Student: The target is a nuclear transport factor 2 family protein from Flavobacteriaceae, possibly one domain of it: MNPKKVLAKKYFIAFHNGNINEVHSYLTEDCMVQYGIEKPIKAREFFKQTAVMISTLKFETRNFYTSPNSNKVLVDFSYTTPNTEKDTSKTIDAIDIISFDRNNKIKNITVIPNQ

The starting nanobody is: QVQLQESGGGLVQAGGSLRLSCTASGRTSSINVMGWFRQAPGKDREFVAAIYTSSGISDNAGSVKGRFTISRDNAKNTVYLQMNSLKPEDTAVYYCAANRTLVLRTEEQYSYWGQGTQVTVSS

Computed backbone of the complex, before any changes:
Amino acid sequence: MNPKKVLAKKYFIAFHNGNINEVHSYLTEDCMVQYGIEKPIKAREFFKQTAVMISTLKFETRNFYTSPNSNKVLVDFSYTTPNTEKDTSKTIDAIDIISFDRNNKIKNITVIPNQ
Amino acid sequence: QVQLQESGGGLVQAGGSLRLSCTASGRTSSINVMGWFRQAPGKDREFVAAIYTSSGISDNAGSVKGRFTISRDNAKNTVYLQMNSLKPEDTAVYYCAANRTLVLRTEEQYSYWGQGTQVTVSS
Repeated sequence: MNPKKVLAKKYFIAFHNGNINEVHSYLTEDCMVQYGIEKPIKAREFFKQTAVMISTLKFETRNFYTSPNSNKVLVDFSYTTPNTEKDTSKTIDAIDIISFDRNNKIKNITVIPNQ
Repeated sequence: QVQLQESGGGLVQAGGSLRLSCTASGRTSSINVMGWFRQAPGKDREFVAAIYTSSGISDNAGSVKGRFTISRDNAKNTVYLQMNSLKPEDTAVYYCAANRTLVLRTEEQYSYWGQGTQVTVSS
């Protein structure tokens, strides 16, 4: 049984609830985040800069995928931007690819938004 | 496939105000952040301000906080930088920039850049 799926679920719940200290407890110190094809950035810097905006999003998680020997978990989800006076809410589908090290800490998160 | 067009630069006396505009065109639907960087002669380019196109949440560099305000008009794919209480040290080429990530301050995350507009603040 691959326990990484359970850890990915815990990370994802902490992340979309804005529990940033808990998020960091699942990560390696040098964890990287990559959004689409853009250059990776340190996860601590990514969450520091994005926490407020992420807290305004509503997330729907559909499925978690992995295989028995994989160090990766794929998360099928969507996020919805808030309605404002100026802007109608939008829903964006995305895949997270969450990669683990040998100690079951997350070392990389790749976010693939449906463009 | 995204083009950025700046306008509004010029010469202004210290204490004065200017408003910069930046309009995005092309495949803008993937742009999540628009912002401004500046480069003074002989210095590295530095972050000034940025805004999320979806929410309007924004961030400003400490050196301009309270004096500069970034805002957006999504119907026009345009962001504005209102610059008040200008100082000679604000003299620089101001660049509009845009990125597809959610990151506001990190220059290396910005994939699209305008040509720059000169702002000169005289004493």

With each chain numbered sequentially, how does the binder sit?

Tutor: All structures and outcomes here are computed rather than measured. In CDR3, the binder's T101, L102 and V103 cover target Y35, E38, I41, F46 and M53. Binder T106 and the backbone of L104 and R105 hydrogen-bond to target Q49. In CDR2, Y52 and I57 rest against target M53, while framework R72 and N74 reach target D87.

Student: What would you expect T106->V to do to binding strength?

Tutor: Probably weaken it. This CDR3 threonine touches target I41 and hydrogen-bonds to Q49. Valine keeps I41 and reaches target E45, but lacks a hydroxyl, which suggests the lost bond matters more than the added packing.

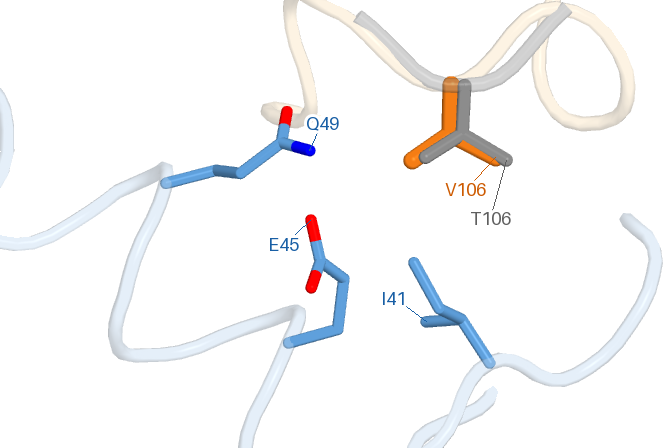
T106->V beside target I41, E45 and Q49, with the old side chain gray, the new one orange and target residues blue. Throughout, dashed lines are the polar contacts of just the one model drawn; the discussion ignores those that don't recur across predictions.

Student: Do Y52->W and I57->V improve binding?

Tutor: No, the prediction is roughly neutral, so the starting design stays. In CDR2, tryptophan gives up tyrosine's hydrogen bond to the target's Q49 backbone, keeps M53 and adds target L57 and T81. Valine preserves the contacts with target V52 and M53. Broader packing may offset the missing bond.

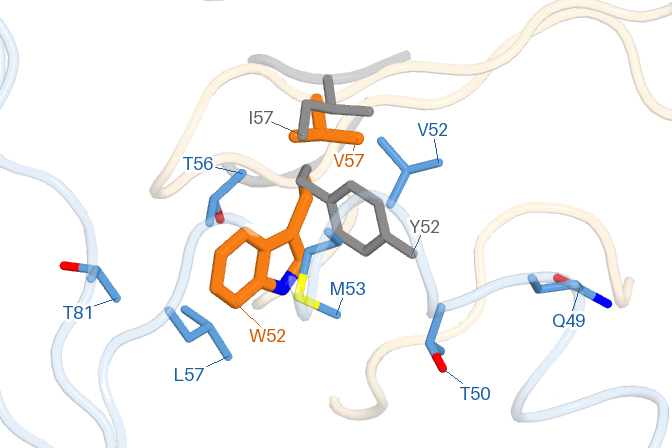
Y52->W and I57->V among target Q49, V52, M53, L57 and T81.

Student: Do T101->R and V103->Q give better affinity than the best design so far?

Tutor: No, far poorer predicted affinity. Binder T101 lies against target Y35 and E38, and V103 against I41 and F46. The mutant cannot be placed reliably. Arginine's bulk or glutamine's polarity on a hydrophobic patch could be responsible.

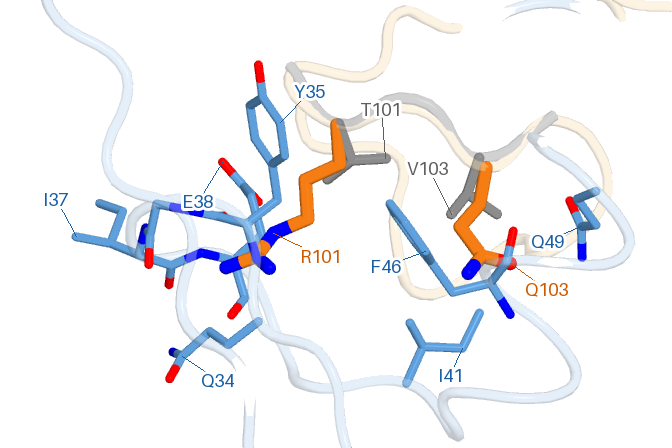
T101->R and V103->Q overlaid on the earlier pose, near target Y35, E38, I41 and F46.

Student: How would you expect V103->L alone to affect binding?

Tutor: It probably weakens it. Leucine keeps target I41 and F46 and adds Q49, but binder Q109 loses its contact with I41. The larger side chain may disturb the fit of CDR3.

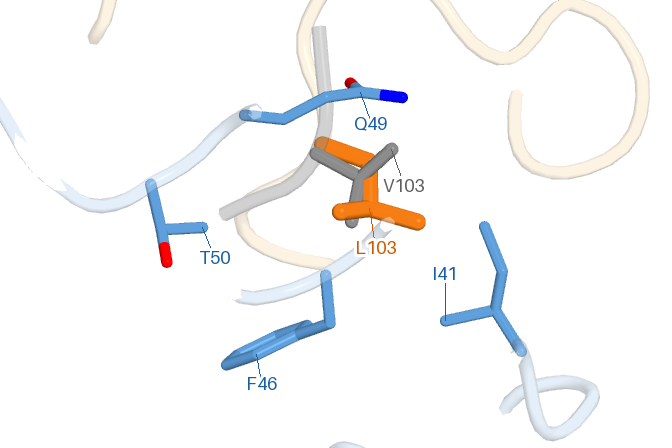
V103->L beside target I41, F46, Q49 and T50.

Student: Is binding improved by Y52->M with I57->S?

Tutor: No, it is predicted to be far worse. Both CDR2 positions still touch target M53, but methionine loses the bond to the target's Q49 backbone, and serine loses target V52. Removing an aromatic ring and hydrophobic bulk together plausibly leaves this helix poorly covered.

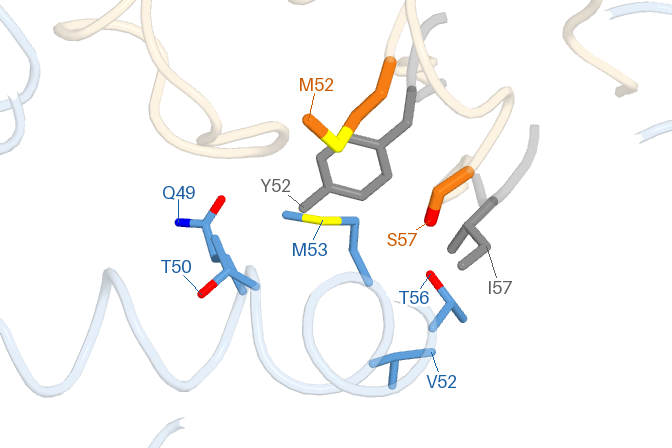
Y52->M and I57->S against target Q49, V52 and M53.

Student: Does the mutant with T53->G and S111->D have better affinity?

Tutor: No, its computed affinity is much poorer. Binder T53 in CDR2 only grazes target D87, while S111 in CDR3 hydrogen-bonds to target E38. No dependable pose emerges afterward. Aspartate may repel E38, though glycine could also loosen CDR2.

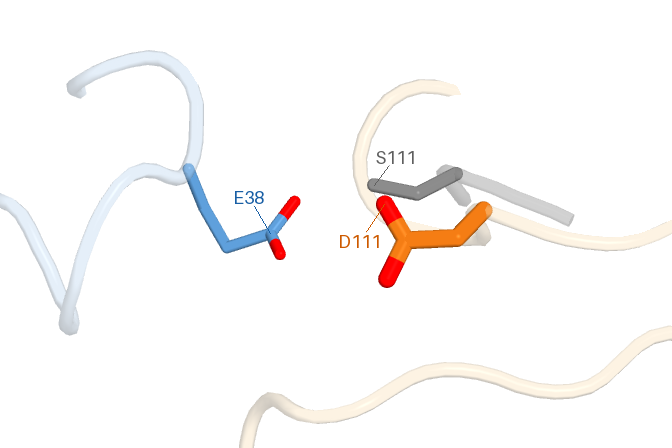
S111->D next to target E38.

Student: What should T101->G do to binding, if anything?

Tutor: Probably strengthen it, and it is carried forward. Threonine presses against target Y35 and E38, whereas glycine hardly meets them. However, the backbone of binder R100 gains a hydrogen bond to E38, and R105 settles against target Q49, although binder I57 slips off target V52. Removing the side chain may let CDR3 lie more favorably.

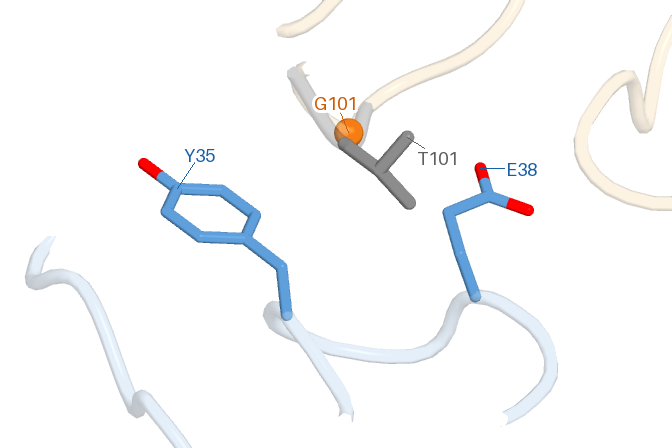
T101->G beside target Y35 and E38.

Student: Do I57->E and L102->N improve binding?

Tutor: No, they make predicted binding far worse. Binder I57 now only brushes the target, but L102 nestles against target Y35, F46 and M53. The mutant's placement is uncertain. Both substitutions bring polar groups to a largely hydrophobic surface, where shedding water is probably costly.

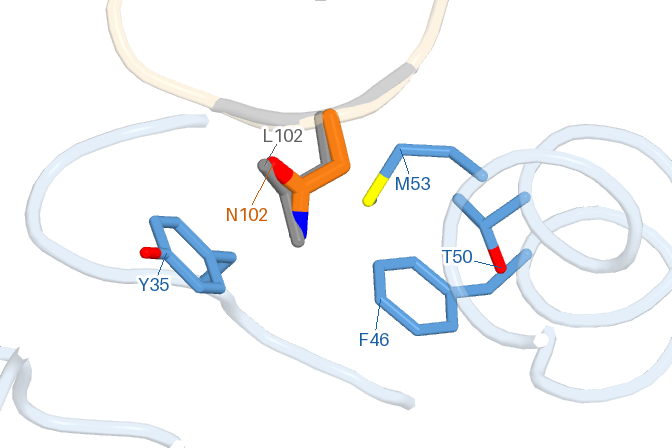
L102->N overlaid on the earlier pose, among target Y35, F46, T50 and M53.

Student: Do Y52->I and S55->I give better affinity than the best design so far?

Tutor: No, far poorer modelled affinity. In CDR2, Y52 leans on target M53 and S55 skims target T84. There is no trustworthy pose to show new contacts, but two branched side chains may fit this loop badly.

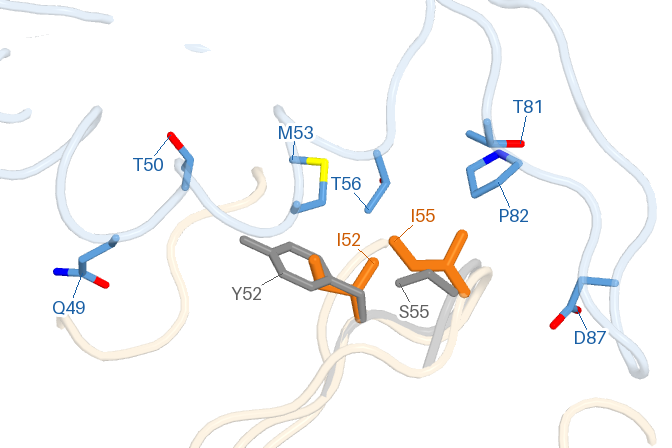
Y52->I and S55->I overlaid on the earlier pose, near target Q49, M53, T81 and P82.

Student: What would you expect from Y52->R alone?

Tutor: Probably weaker binding. Arginine retains target M53 and even restores the bond to the Q49 backbone, which tyrosine no longer makes. The contacts don't explain the loss, though a rigid aromatic ring may suit methionine better than a flexible, charged chain does.

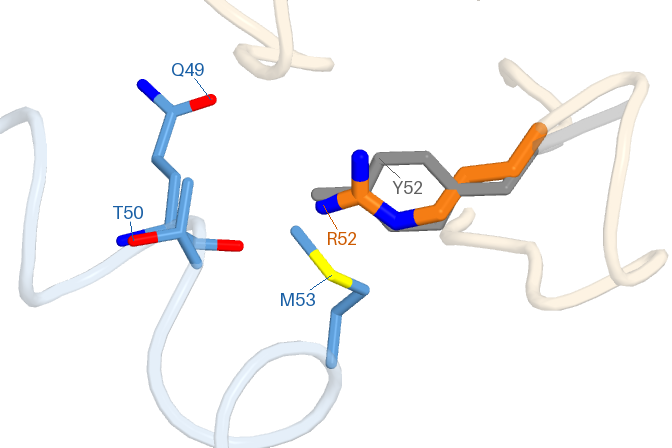
Y52->R beside target Q49, T50 and M53.

Student: Does combining N32->S with L102->G improve binding?

Tutor: No, the prediction is far worse. Binder N32 in CDR1 has only faint contacts with target Y35 and Q115, and serine has no stable ones. Glycine at binder position 102 abandons target Y35 and F46 and scarcely reaches M53. That emptied patch is the likelier cause, although the substitutions aren't separated.

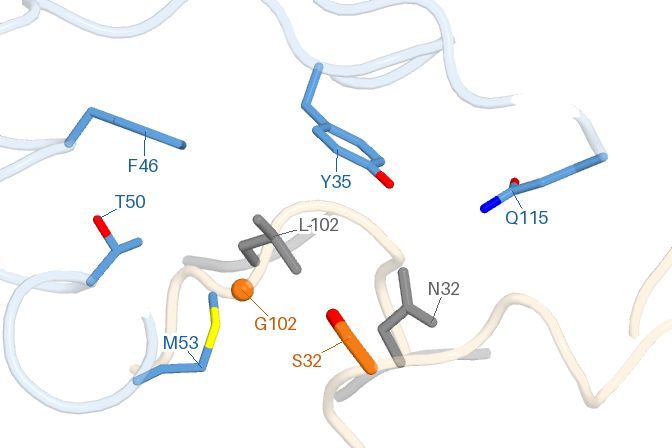
N32->S and L102->G with target Y35, F46, M53 and Q115.

Student: Is affinity any better with Y52->N and L102->S?

Tutor: No, it is expected to be much poorer. Both original binder residues cover target M53, with L102 also meeting Y35 and F46. The mutant finds no convincing placement, perhaps because small polar side chains cannot replace that hydrophobic cover.

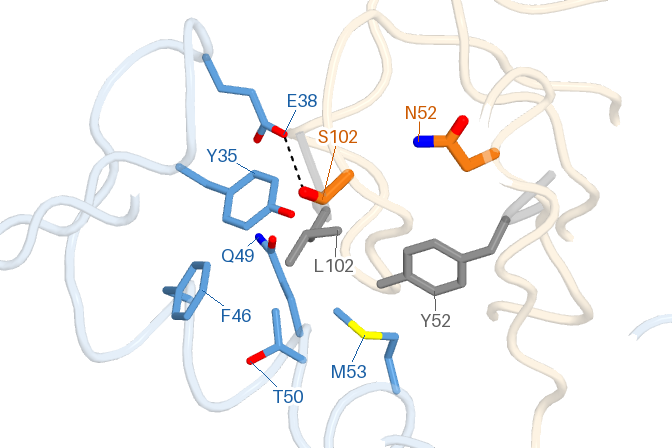
Y52->N and L102->S near target Y35, F46, Q49 and M53.

Student: What would S30->G and S55->P do to binding strength?

Tutor: Probably increase it, and both are kept. In CDR1, position 30 goes from no stable contact to grazing target Q115. In CDR2, serine merely skims target T84, whereas proline lies against M53, T56 and P82, and binder I57 regains target V52. Proline may fill a gap and stiffen the loop, but glycine could contribute too.

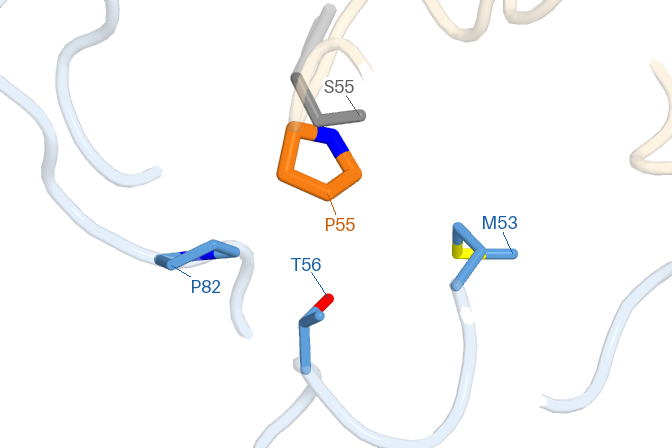
S55->P among target M53, T56 and P82.

Student: Do S54->N and L102->P improve binding?

Tutor: No, modelled binding gets worse. In CDR2, asparagine firms up serine's light contacts with target T81 and D87. In CDR3, proline keeps target Y35 and F46 but trades M53 for T50, while binder I57, N99 and R100 each lose packing. Less cover on M53 or a constrained backbone could explain it.

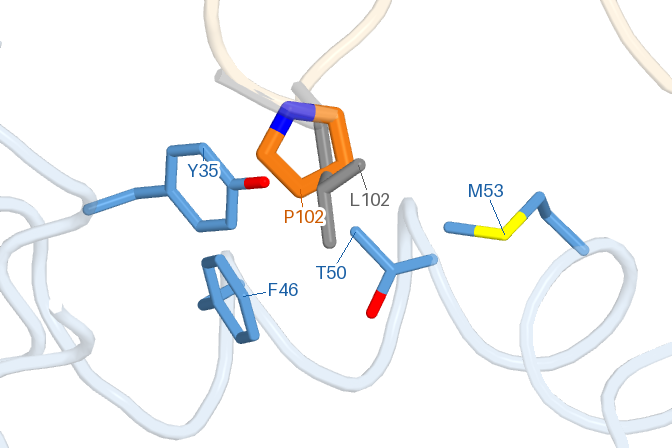
L102->P beside target Y35, F46, T50 and M53.

Student: Do N99->S and T106->N give better affinity than the best design so far?

Tutor: Yes, better predicted affinity, so both CDR3 substitutions stay. Binder position 99 goes from simply touching target E38 to hydrogen-bonding with it. Asparagine at 106 preserves both the contact with target I41 and the Q49 bond that valine loses. The new bond plausibly helps, though neither substitution appears alone.

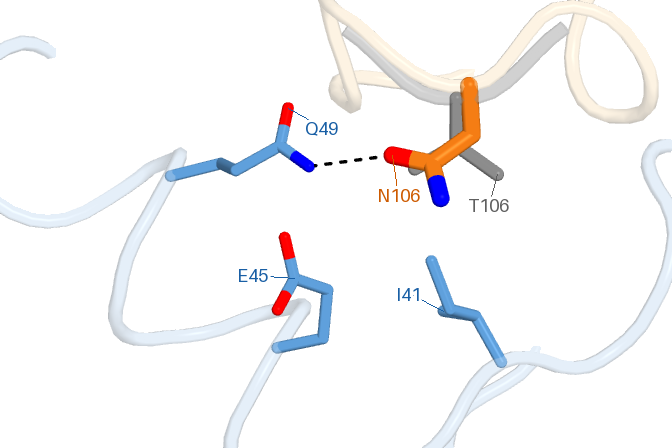
T106->N near target I41, E45 and Q49.

Student: What do you expect G30->D and S99->Y to do to binding?

Tutor: Probably weaken it greatly. Aspartate in CDR1 loses glycine's faint contact with target Q115. Tyrosine touches target E38 without serine's hydrogen bond, and binder R100 loses both its backbone bond to E38 and its contact with target I37. The bulky ring may push this stretch of CDR3 away.

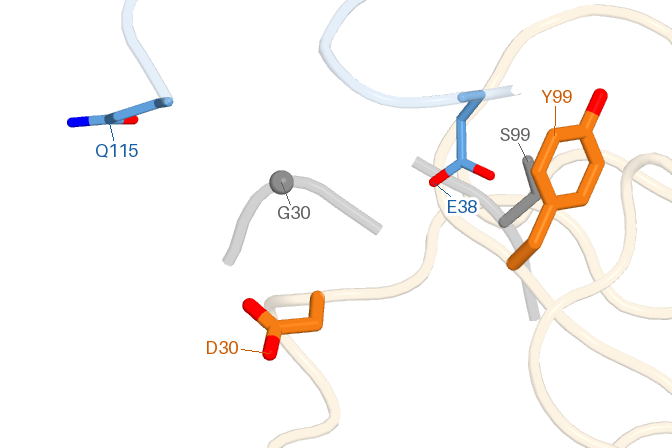
G30->D and S99->Y with target E38 and Q115.

Student: Does P55->L improve binding?

Tutor: No, computed binding is worse. Leucine keeps target M53 and P82 but exchanges T56 for T81, and binder I57 loses target V52. Proline's compact ring may shape CDR2 in a way that hydrophobicity alone cannot.

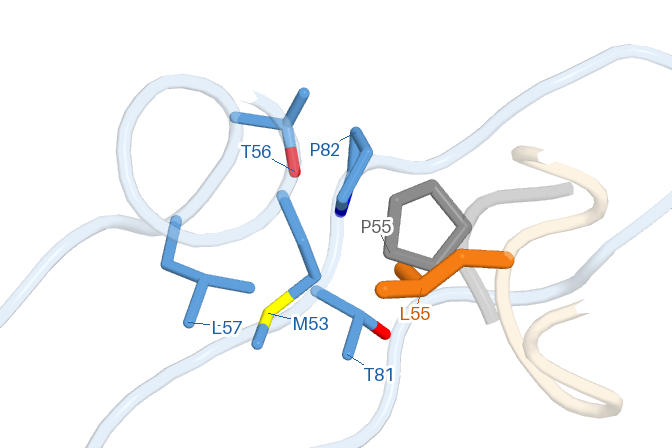
P55->L among target M53, T56, T81 and P82.

Student: Which design comes out best overall?

Tutor: The one carrying S30->G, S55->P, N99->S, T101->G and T106->N. It is predicted to bind far better than the start, with a confidently modelled interface: QVQLQESGGGLVQAGGSLRLSCTASGRTSGINVMGWFRQAPGKDREFVAAIYTSPGISDNAGSVKGRFTISRDNAKNTVYLQMNSLKPEDTAVYYCAASRGLVLRNEEQYSYWGQGTQVTVSS

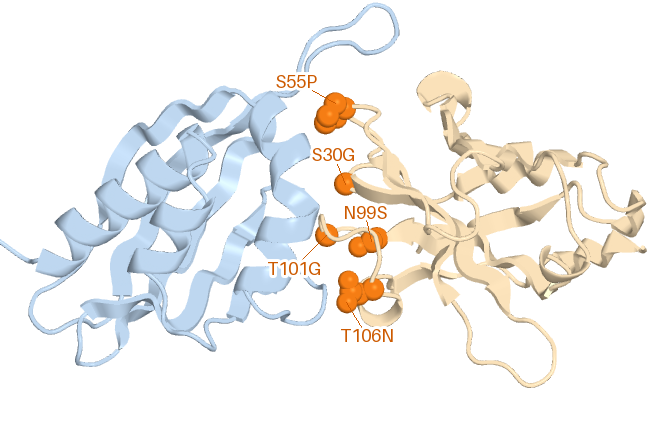
The whole final complex, with the target pale blue, the binder pale orange and side chains that differ from the start as orange spheres.

Student: What does this target want from a binder?

Tutor: The predictions favor a closely fitted hydrophobic center: binder L102 on target Y35, F46 and M53, and a compact V103 on target I41 and F46. In CDR2, they favor an aromatic residue at 52, proline at 55 and a hydrophobic residue at 57, all around target M53.

Around that center, they favor hydrogen bonds. Binder S99, S111 and the R100 backbone engage target E38, apparently helped by glycine at 101. A polar side chain at binder 106 joins the CDR3 backbone in holding target Q49. Framework R72 and N74 hold target D87, though no mutant probes them.

The predictions disfavor enlarging binder 103 or removing the hydrogen bond at 106. On evidence from paired substitutions, they also disfavor a small or polar residue at 102, bulk at 99 or 101, and negative charge beside target E38.